# Mutating a minibinder against a plant TLDc domain-containing protein

The starting design is a 63-residue minibinder that lies against the strands and nearby loops of its target, a TLDc domain-containing protein from Mesangiospermae.

Target sequence: MLLYSTLKHGISLRTLIRKSAELPGPCLLITGDRKGAVFGAMLECPLKPTPKRKYQGTNQTFVFTTVYGEPRLFRPTGANRYYYICLNDLLAVGGGGNFALCLDGELLTGSSGPSETFGNSCLAHNQDFDLNNVEVNLCSFDPFFNNILLVI

Starting design: QDLADVFRDADEGETERVRIDGRDYSAAFTRMEDRRGDEYVVGLFLPDDERLVQILPMRIRRR

Predicted complex (target, then binder):
Amino acid sequence: MLLYSTLKHGISLRTLIRKSAELPGPCLLITGDRKGAVFGAMLECPLKPTPKRKYQGTNQTFVFTTVYGEPRLFRPTGANRYYYICLNDLLAVGGGGNFALCLDGELLTGSSGPSETFGNSCLAHNQDFDLNNVEVNLCSFDPFFNNILLVI
Amino acid sequence: QDLADVFRDADEGETERVRIDGRDYSAAFTRMEDRRGDEYVVGLFLPDDERLVQILPMRIRRR
Repeated sequence: MLLYSTLKHGISLRTLIRKSAELPGPCLLITGDRKGAVFGAMLECPLKPTPKRKYQGTNQTFVFTTVYGEPRLFRPTGANRYYYICLNDLLAVGGGGNFALCLDGELLTGSSGPSETFGNSCLAHNQDFDLNNVEVNLCSFDPFFNNILLVI
Repeated sequence: QDLADVFRDADEGETERVRIDGRDYSAAFTRMEDRRGDEYVVGLFLPDDERLVQILPMRIRRR
């Protein structure tokens, strides 16, 4: 279920956060760079902004990318519990070195690098990039249905 | 190939080749739990002959 899209709801992390509160559950954040990579993270909705940088989330958080020619999923390595930070003007996923994925409050630019949290490589073609479309999809539409297909 | 069979047989962490409705994909899967402790499988599918970004939430009743 689509909760948020920059094409439908405007370019704003605050709007994304507000829309994430419509239904609770695992939410797939999907975005890309301008060179055709598709990447993102599994988070937990509602996204709850904090007044200061404070890590949230569980070991069910993961990041993914297609930039290397095939889909790759990066689950937590167990090295830390730095899953994600949500501020009104920043969404950052991972830690210990780089953020695996970091989005600005305007949802215009992002960054990615290797993180200890997920053991990932850069998710995008370049470490710093202009964002393509940003979407948030609720992964559960019915409490009796337990599987999610994502076609990239 | 039936999507239910693909998800049932999915192996975590490895990229797999699958054919769905006559089209070939490279796929990666992971198992997840929601807040209620219910298991679900997330599959990422990349078409072999083109790059398409499509998110199709498909539900297969489990356990």

The binder's third strand pairs backbone to backbone with the target between Asn146 and Ile152. Binder residues Ala28, Thr30, Met32 and Leu44 cover a largely hydrophobic target surface that includes Met42, Phe62, Phe64, Pro71 and Leu73. Salt bridges join binder Glu12 to target Arg75 and binder Arg35 to target Glu44.

All structures and binding changes here come from computational modelling, not measurement. Each step mutates the best design so far, and mutation names always refer to the binder.

## Step 1

Q: What does p.Gln54Glu do in the fourth strand?

A: Predicted affinity is about the same, so the starting design stays. Glutamine only grazes target Val151 and Ile152, and glutamate grazes Val151 alone. The side chain seems too loosely engaged for its charge to matter.

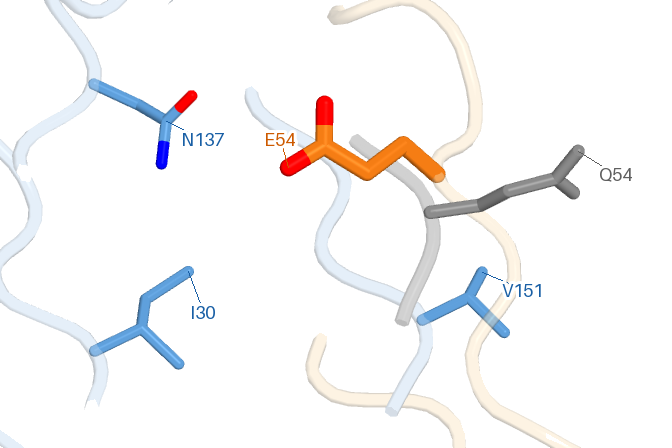
The p.Gln54Glu site near target Ile30, Asn137 and Val151, with the old binder laid onto the new pose (old side chain gray, new orange, target residues blue). In every panel, a dashed line is a polar contact in that particular model; a bond that most other predictions lack is treated as absent in the text.

## Step 2

Q: How does p.Ala28Val + p.Leu46Met + p.Leu52Thr fare, spanning two strands and a loop?

A: The modelled interface improves, and all three mutations are carried forward. Valine keeps alanine's contacts with target Pro71 and Leu73 while adding hydrophobic bulk. Methionine, longer and more flexible than leucine, retains target Glu70 and Pro71 and also reaches Thr66 and Gly69. Threonine brushes target Ile152, where leucine had no lasting partner. The pose shifts too. Fuller packing around the target's Pro71 loop is a plausible cause, but no single mutation can take the credit.

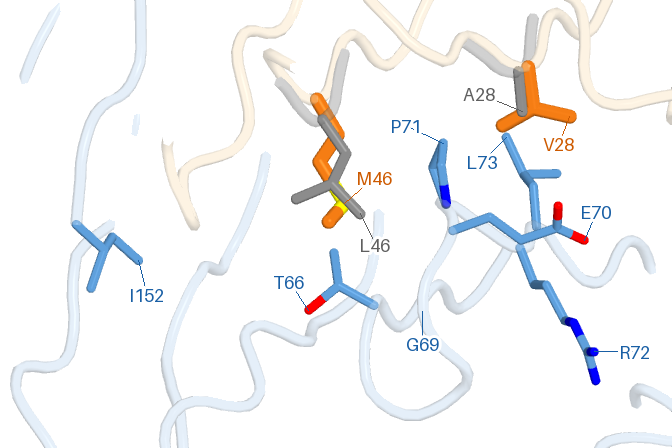
The p.Ala28Val + p.Leu46Met sites with target Thr66, Gly69, Glu70, Pro71 and Leu73.

## Step 3

Q: What follows from the loop mutations p.Thr15Asn + p.Thr52Ile?

A: The modelled interaction is essentially unchanged, and neither is kept. Like threonine, asparagine rests against target Glu70 and hydrogen-bonds to the backbone of Pro71. Isoleucine preserves the faint contact with target Ile152. Although the pose moves, both replacements appear to do the old jobs.

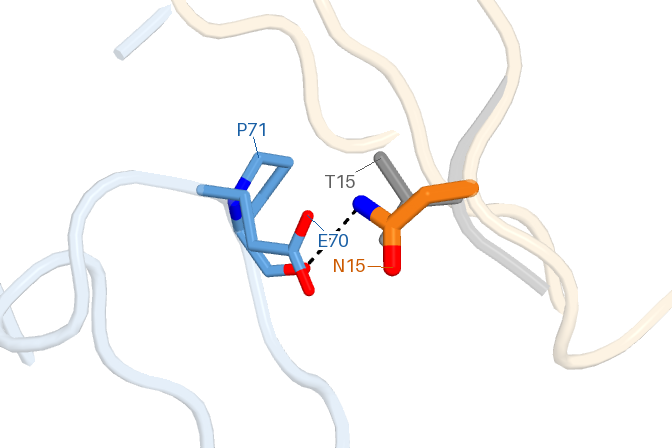
The p.Thr15Asn site beside target Glu70 and Pro71.

## Step 4

Q: What happens when p.Gly13Asn adds a side chain to a loop?

A: Predicted affinity holds about level, so glycine stays. Asparagine lightly touches target Leu73 and Arg75, whereas glycine has no stable contact. The binder shifts, gaining contacts with target Val151 and Ile152 and losing others with Met42 and Phe141, changes that may cancel out.

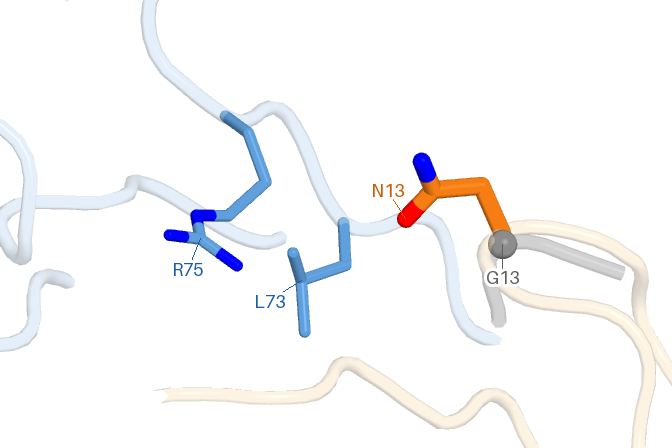
The p.Gly13Asn site near target Leu73 and Arg75.

## Step 5

Q: What is the effect of p.Thr30Trp + p.Thr52Leu + p.Val53Tyr?

A: The modelled interface deteriorates sharply, and the set is dropped. Beforehand, binder Thr30 sits against target Phe62 and Leu73 and hydrogen-bonds to Arg75, binder Thr52 grazes target Ile152, and binder Val53 meets target Val38 and Thr66. Afterwards, the binder cannot be placed reliably. Large aromatic rings may overcrowd the two strand sites, though the individual effects cannot be separated.

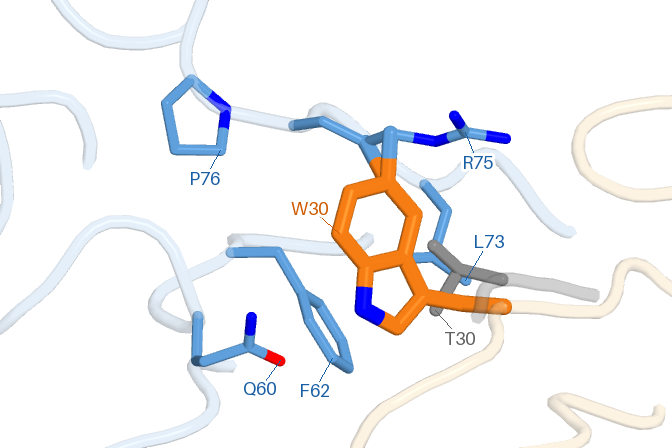
The p.Thr30Trp site with target Gln60, Phe62, Leu73 and Arg75.

## Step 6

Q: How does the design respond to p.Asp2Thr, near its N-terminus?

A: Predicted binding hardly moves, and the mutation is left behind. Neither residue holds a contact with the target, so the lost negative charge probably matters little.

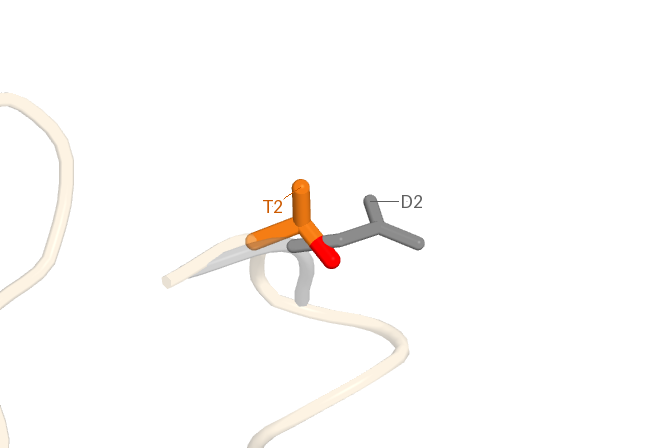
The p.Asp2Thr site, with no target residue close enough to draw.

## Step 7

Q: What does p.Arg51Trp do in the loop before the fourth strand?

A: Predicted affinity falls, so arginine remains. Arginine skims target Val38 and Ile152, while tryptophan merely brushes Gly69. The pose changes, separating binder Ile55 from target Leu28, and binder Pro57 and Arg59 from target Phe141. The ring apparently finds no pocket to offset these losses.

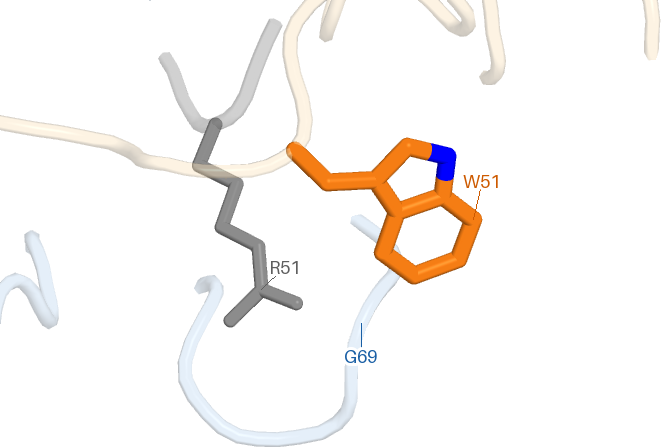
The p.Arg51Trp site near target Gly69, with the old binder laid onto the new pose.

## Step 8

Q: What comes of p.Thr30Lys in the second strand?

A: It is predicted to impair binding severely and is discarded. No trustworthy pose emerges. Threonine fits against target Phe62 and Leu73 while hydrogen-bonding to Arg75, whereas lysine would bring a long, positive side chain to a hydrophobic patch beside another positive charge. Together with step 5, this suggests a site that needs a compact residue.

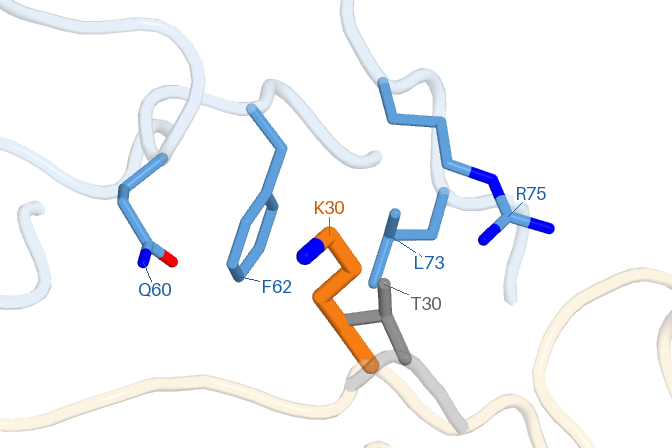
The p.Thr30Lys site with target Gln60, Phe62, Leu73 and Arg75.

## Step 9

Q: How does p.Val53Leu fare in the fourth strand?

A: The modelled interaction gets stronger, making this the best design so far. Leucine keeps valine's contacts with target Val38 and Thr66 and extends to Phe64, probably filling hydrophobic space that valine cannot reach. Elsewhere, binder Arg35 gains a hydrogen bond to the backbone of target Cys45.

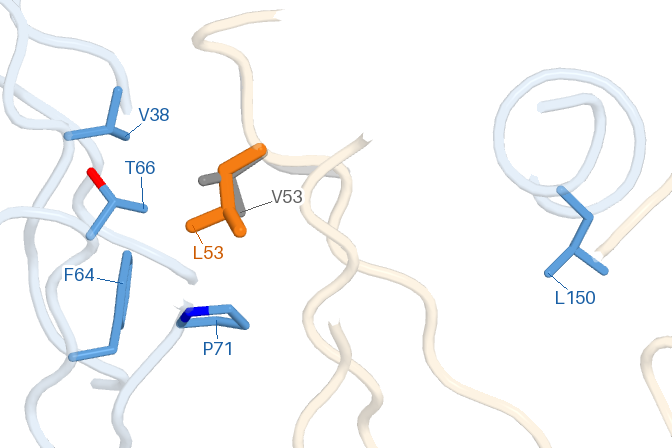
The p.Val53Leu site with target Val38, Phe64, Thr66, Pro71 and Leu150.

## Step 10

Q: What happens with p.Met46Val in the third strand?

A: Predicted affinity is lower, and methionine stays. Valine retains target Pro71 and picks up Ile152 but gives up Thr66, Gly69 and Glu70. As the pose shifts, binder Leu53 also leaves target Phe64 and Thr66. A short, branched side chain seems unable to span this target loop.

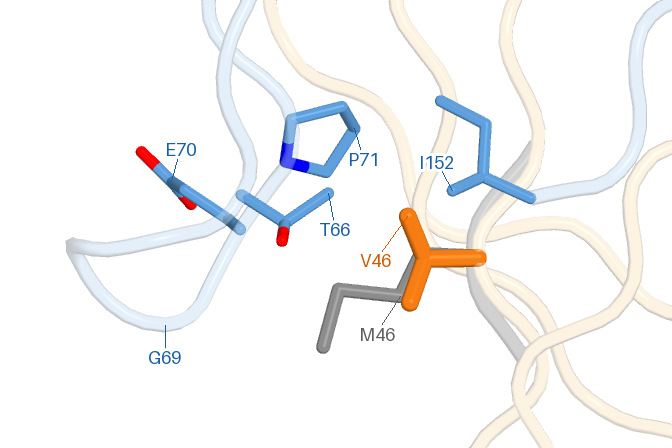
The p.Met46Val site with target Thr66, Gly69, Glu70, Pro71 and Ile152.

## Step 11

Q: What does p.Met32Tyr bring to the second strand?

A: The modelled interface deteriorates, so the mutation is set aside. Both residues contact target Met42 and Gln60, but tyrosine trades Phe62 for Pro26. Flexible methionine may settle against target Phe62 in a way that a rigid ring cannot.

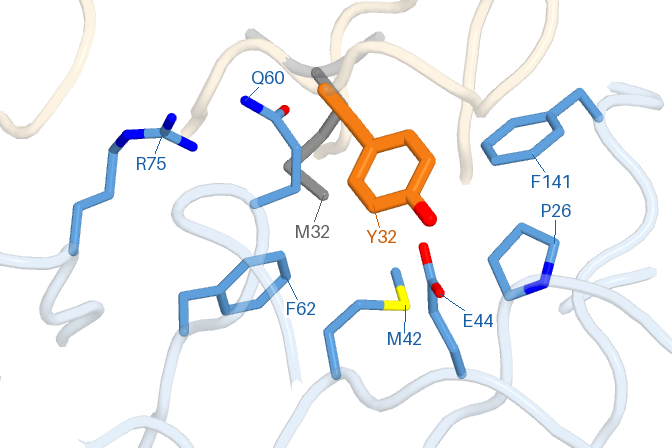
The p.Met32Tyr site with target Pro26, Met42, Gln60 and Phe62.

## Step 12

Q: How does p.Val28Tyr + p.Arg51Asp turn out?

A: Predicted affinity falls steeply, and neither mutation is kept. Binder Val28 had rested on target Pro71 and Leu73, with binder Arg51 just grazing target Lys35 and Gly36. The mutant has no dependable pose. Tyrosine may be too large for that strand site, but the charge reversal in the loop could also contribute.

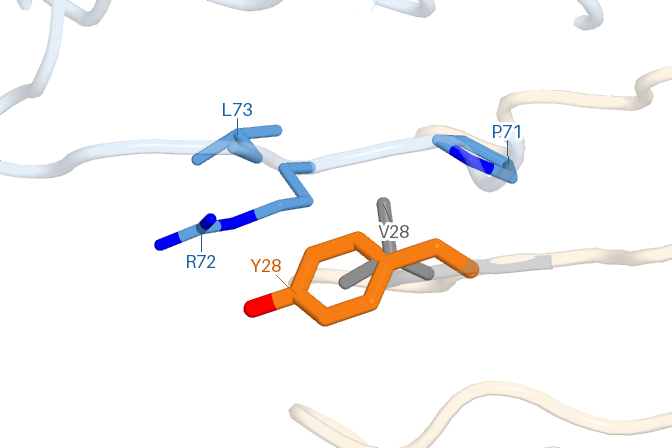
The p.Val28Tyr site beside target Pro71, Arg72 and Leu73.

## Step 13

Q: What results from p.Glu33Ala + p.Arg35Tyr, in the second strand and the following loop?

A: The modelled interaction gets much weaker, and the pair is dropped. Alanine preserves the backbone hydrogen bond to target Gln60. Tyrosine, however, finds no lasting partner, losing arginine's packing and salt bridge with target Glu44 and its hydrogen bond to Cys45. That loss is the likelier cause, although neither mutation is tested alone.

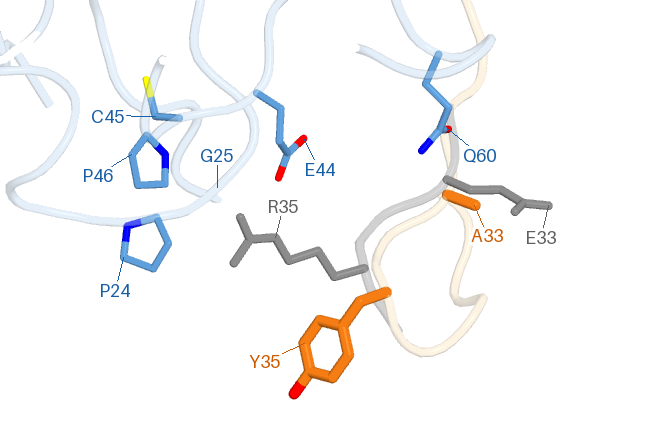
The p.Glu33Ala + p.Arg35Tyr sites with target Glu44, Cys45, Pro46 and Gln60.

## Step 14

Q: What is the effect of p.Arg59Phe in the fourth strand?

A: It is predicted to impair binding, so arginine is retained. Arginine lies against target Phe141, while phenylalanine meets Cys139 instead. Binder Pro57 also loses target Phe141, and binder Arg35 its bond to target Cys45. Arginine's long chain and flat, charged tip often suit aromatic neighbours, which may explain the preference.

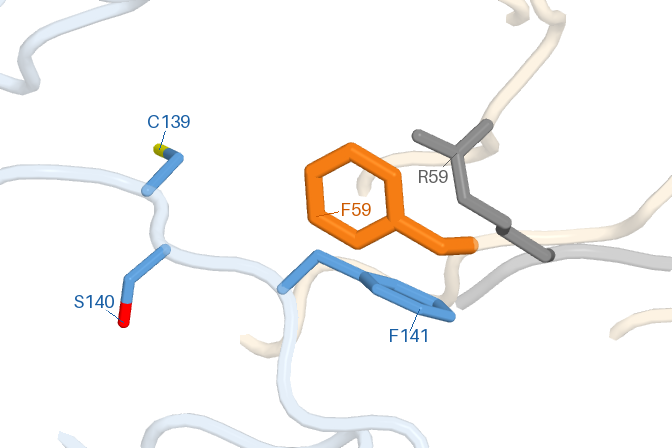
The p.Arg59Phe site near target Cys139, Ser140 and Phe141.

## Step 15

Q: What follows from p.Leu56Val in the same strand?

A: Predicted affinity rises, and valine joins the best design so far. Leucine has no persistent target contact, and valine only brushes target Asn147. Meanwhile, binder Val28 loses target Leu73, and binder Arg35 its bond to target Cys45. The contacts do not explain the gain, though valine's preference for strands might.

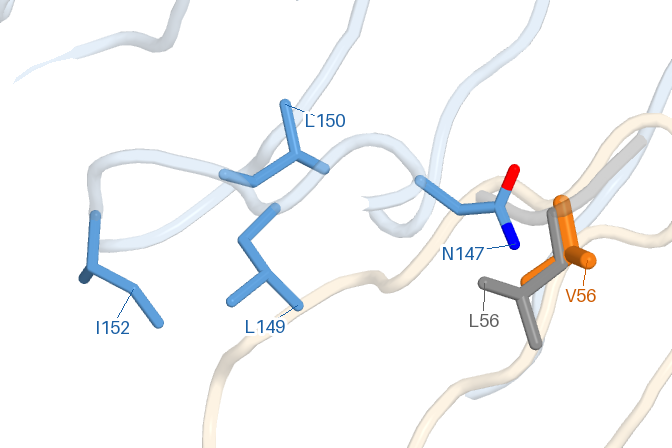
The p.Leu56Val site with target Asn147, Leu149, Leu150 and Ile152.

## Step 16

Q: How does p.Phe45Leu + p.Pro57Ala fare, across the third and fourth strands?

A: The modelled interface improves, and both are carried forward. By now binder Phe45 has no stable target contact, and leucine only skims target Pro71. Proline had touched target Cys139, Phe141 and Asn147. Alanine keeps Phe141 and adds a backbone hydrogen bond with target Ile148. Unlike proline, it has a backbone NH to donate, so better strand pairing is a reasonable inference. Packing around target Pro71 and Leu73 also rearranges, and the credit belongs to the pair.

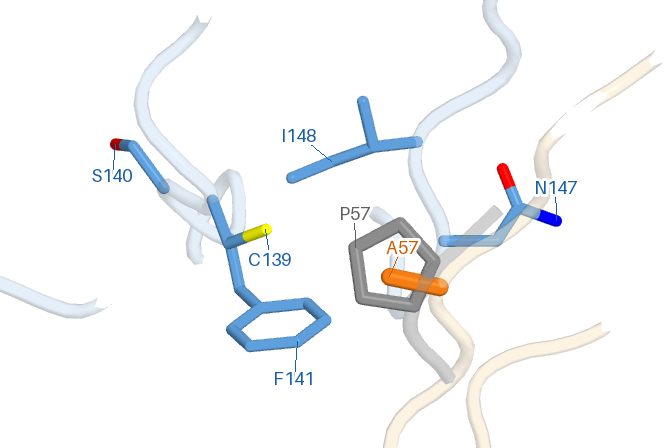
The p.Pro57Ala site with target Cys139, Phe141, Asn147 and Ile148.

## Step 17

Q: What does p.Ile55Leu do in the fourth strand?

A: Predicted affinity is lower, so isoleucine stays. Isoleucine nestles against target Ile30, Phe64 and Ile152, with its backbone paired to Leu150. Leucine instead meets target Leu28 and Ile148 and pairs with Ile148. The shifted pose also breaks the salt bridge from binder Glu12 to target Arg75. Isoleucine's branching near the backbone may help hold the strands in register.

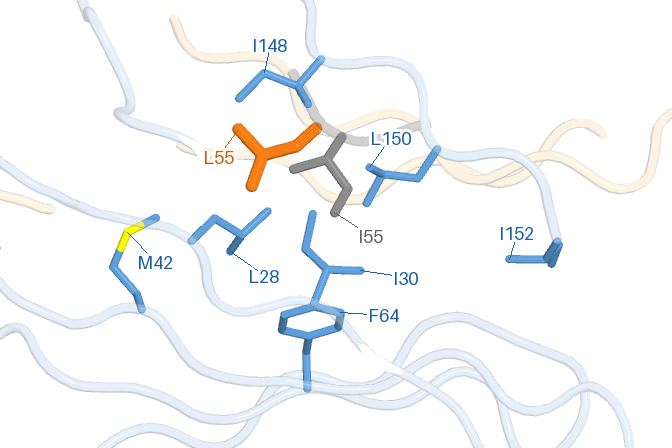
The p.Ile55Leu site with target Leu28, Ile30, Phe64, Ile148, Leu150 and Ile152.

## The overall best design

The design from step 16 is the overall best, with a confidently modelled interface that is predicted to be far better than the starting one. It carries p.Ala28Val + p.Phe45Leu + p.Leu46Met + p.Leu52Thr + p.Val53Leu + p.Leu56Val + p.Pro57Ala.

Final design: QDLADVFRDADEGETERVRIDGRDYSAVFTRMEDRRGDEYVVGLLMPDDERTLQIVAMRIRRR

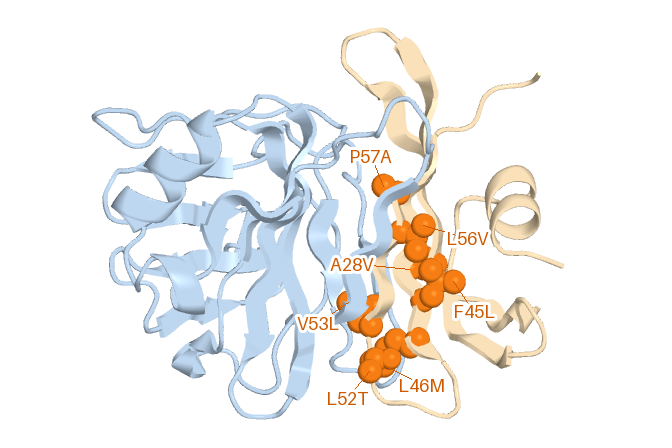
The whole final complex, with the target pale blue, the binder pale orange and side chains that differ from the start as orange spheres.

## What this target wants from a binder

The predictions favor a binder strand paired with the target from Asn146 to Ile152. The fourth strand ends up in this role, through the backbones of binder Leu53, Ile55, Ala57 and Arg59. It does best with leucine's reach at 53, isoleucine's shape at 55, valine at 56, probably a free backbone NH at 57, and arginine at 59 against target Phe141.

On the neighbouring surface, the predictions favor compact binder residues at 28 and 30: valine over target Pro71 and Leu73, and threonine by target Phe62 and Arg75. Flexible methionines suit binder positions 32 and 46. Binder Glu12 retains its salt bridge, and binder Arg35 seems worth keeping, although its own bridge is not among the final contacts.

The predictions argue against lysine at binder position 30, valine at 46, leucine at 55 and the aromatic replacements tried at 32, 51 and 59. Aromatics at 28, 30, 35 and 53 also look risky, though they appear only in combination with other mutations.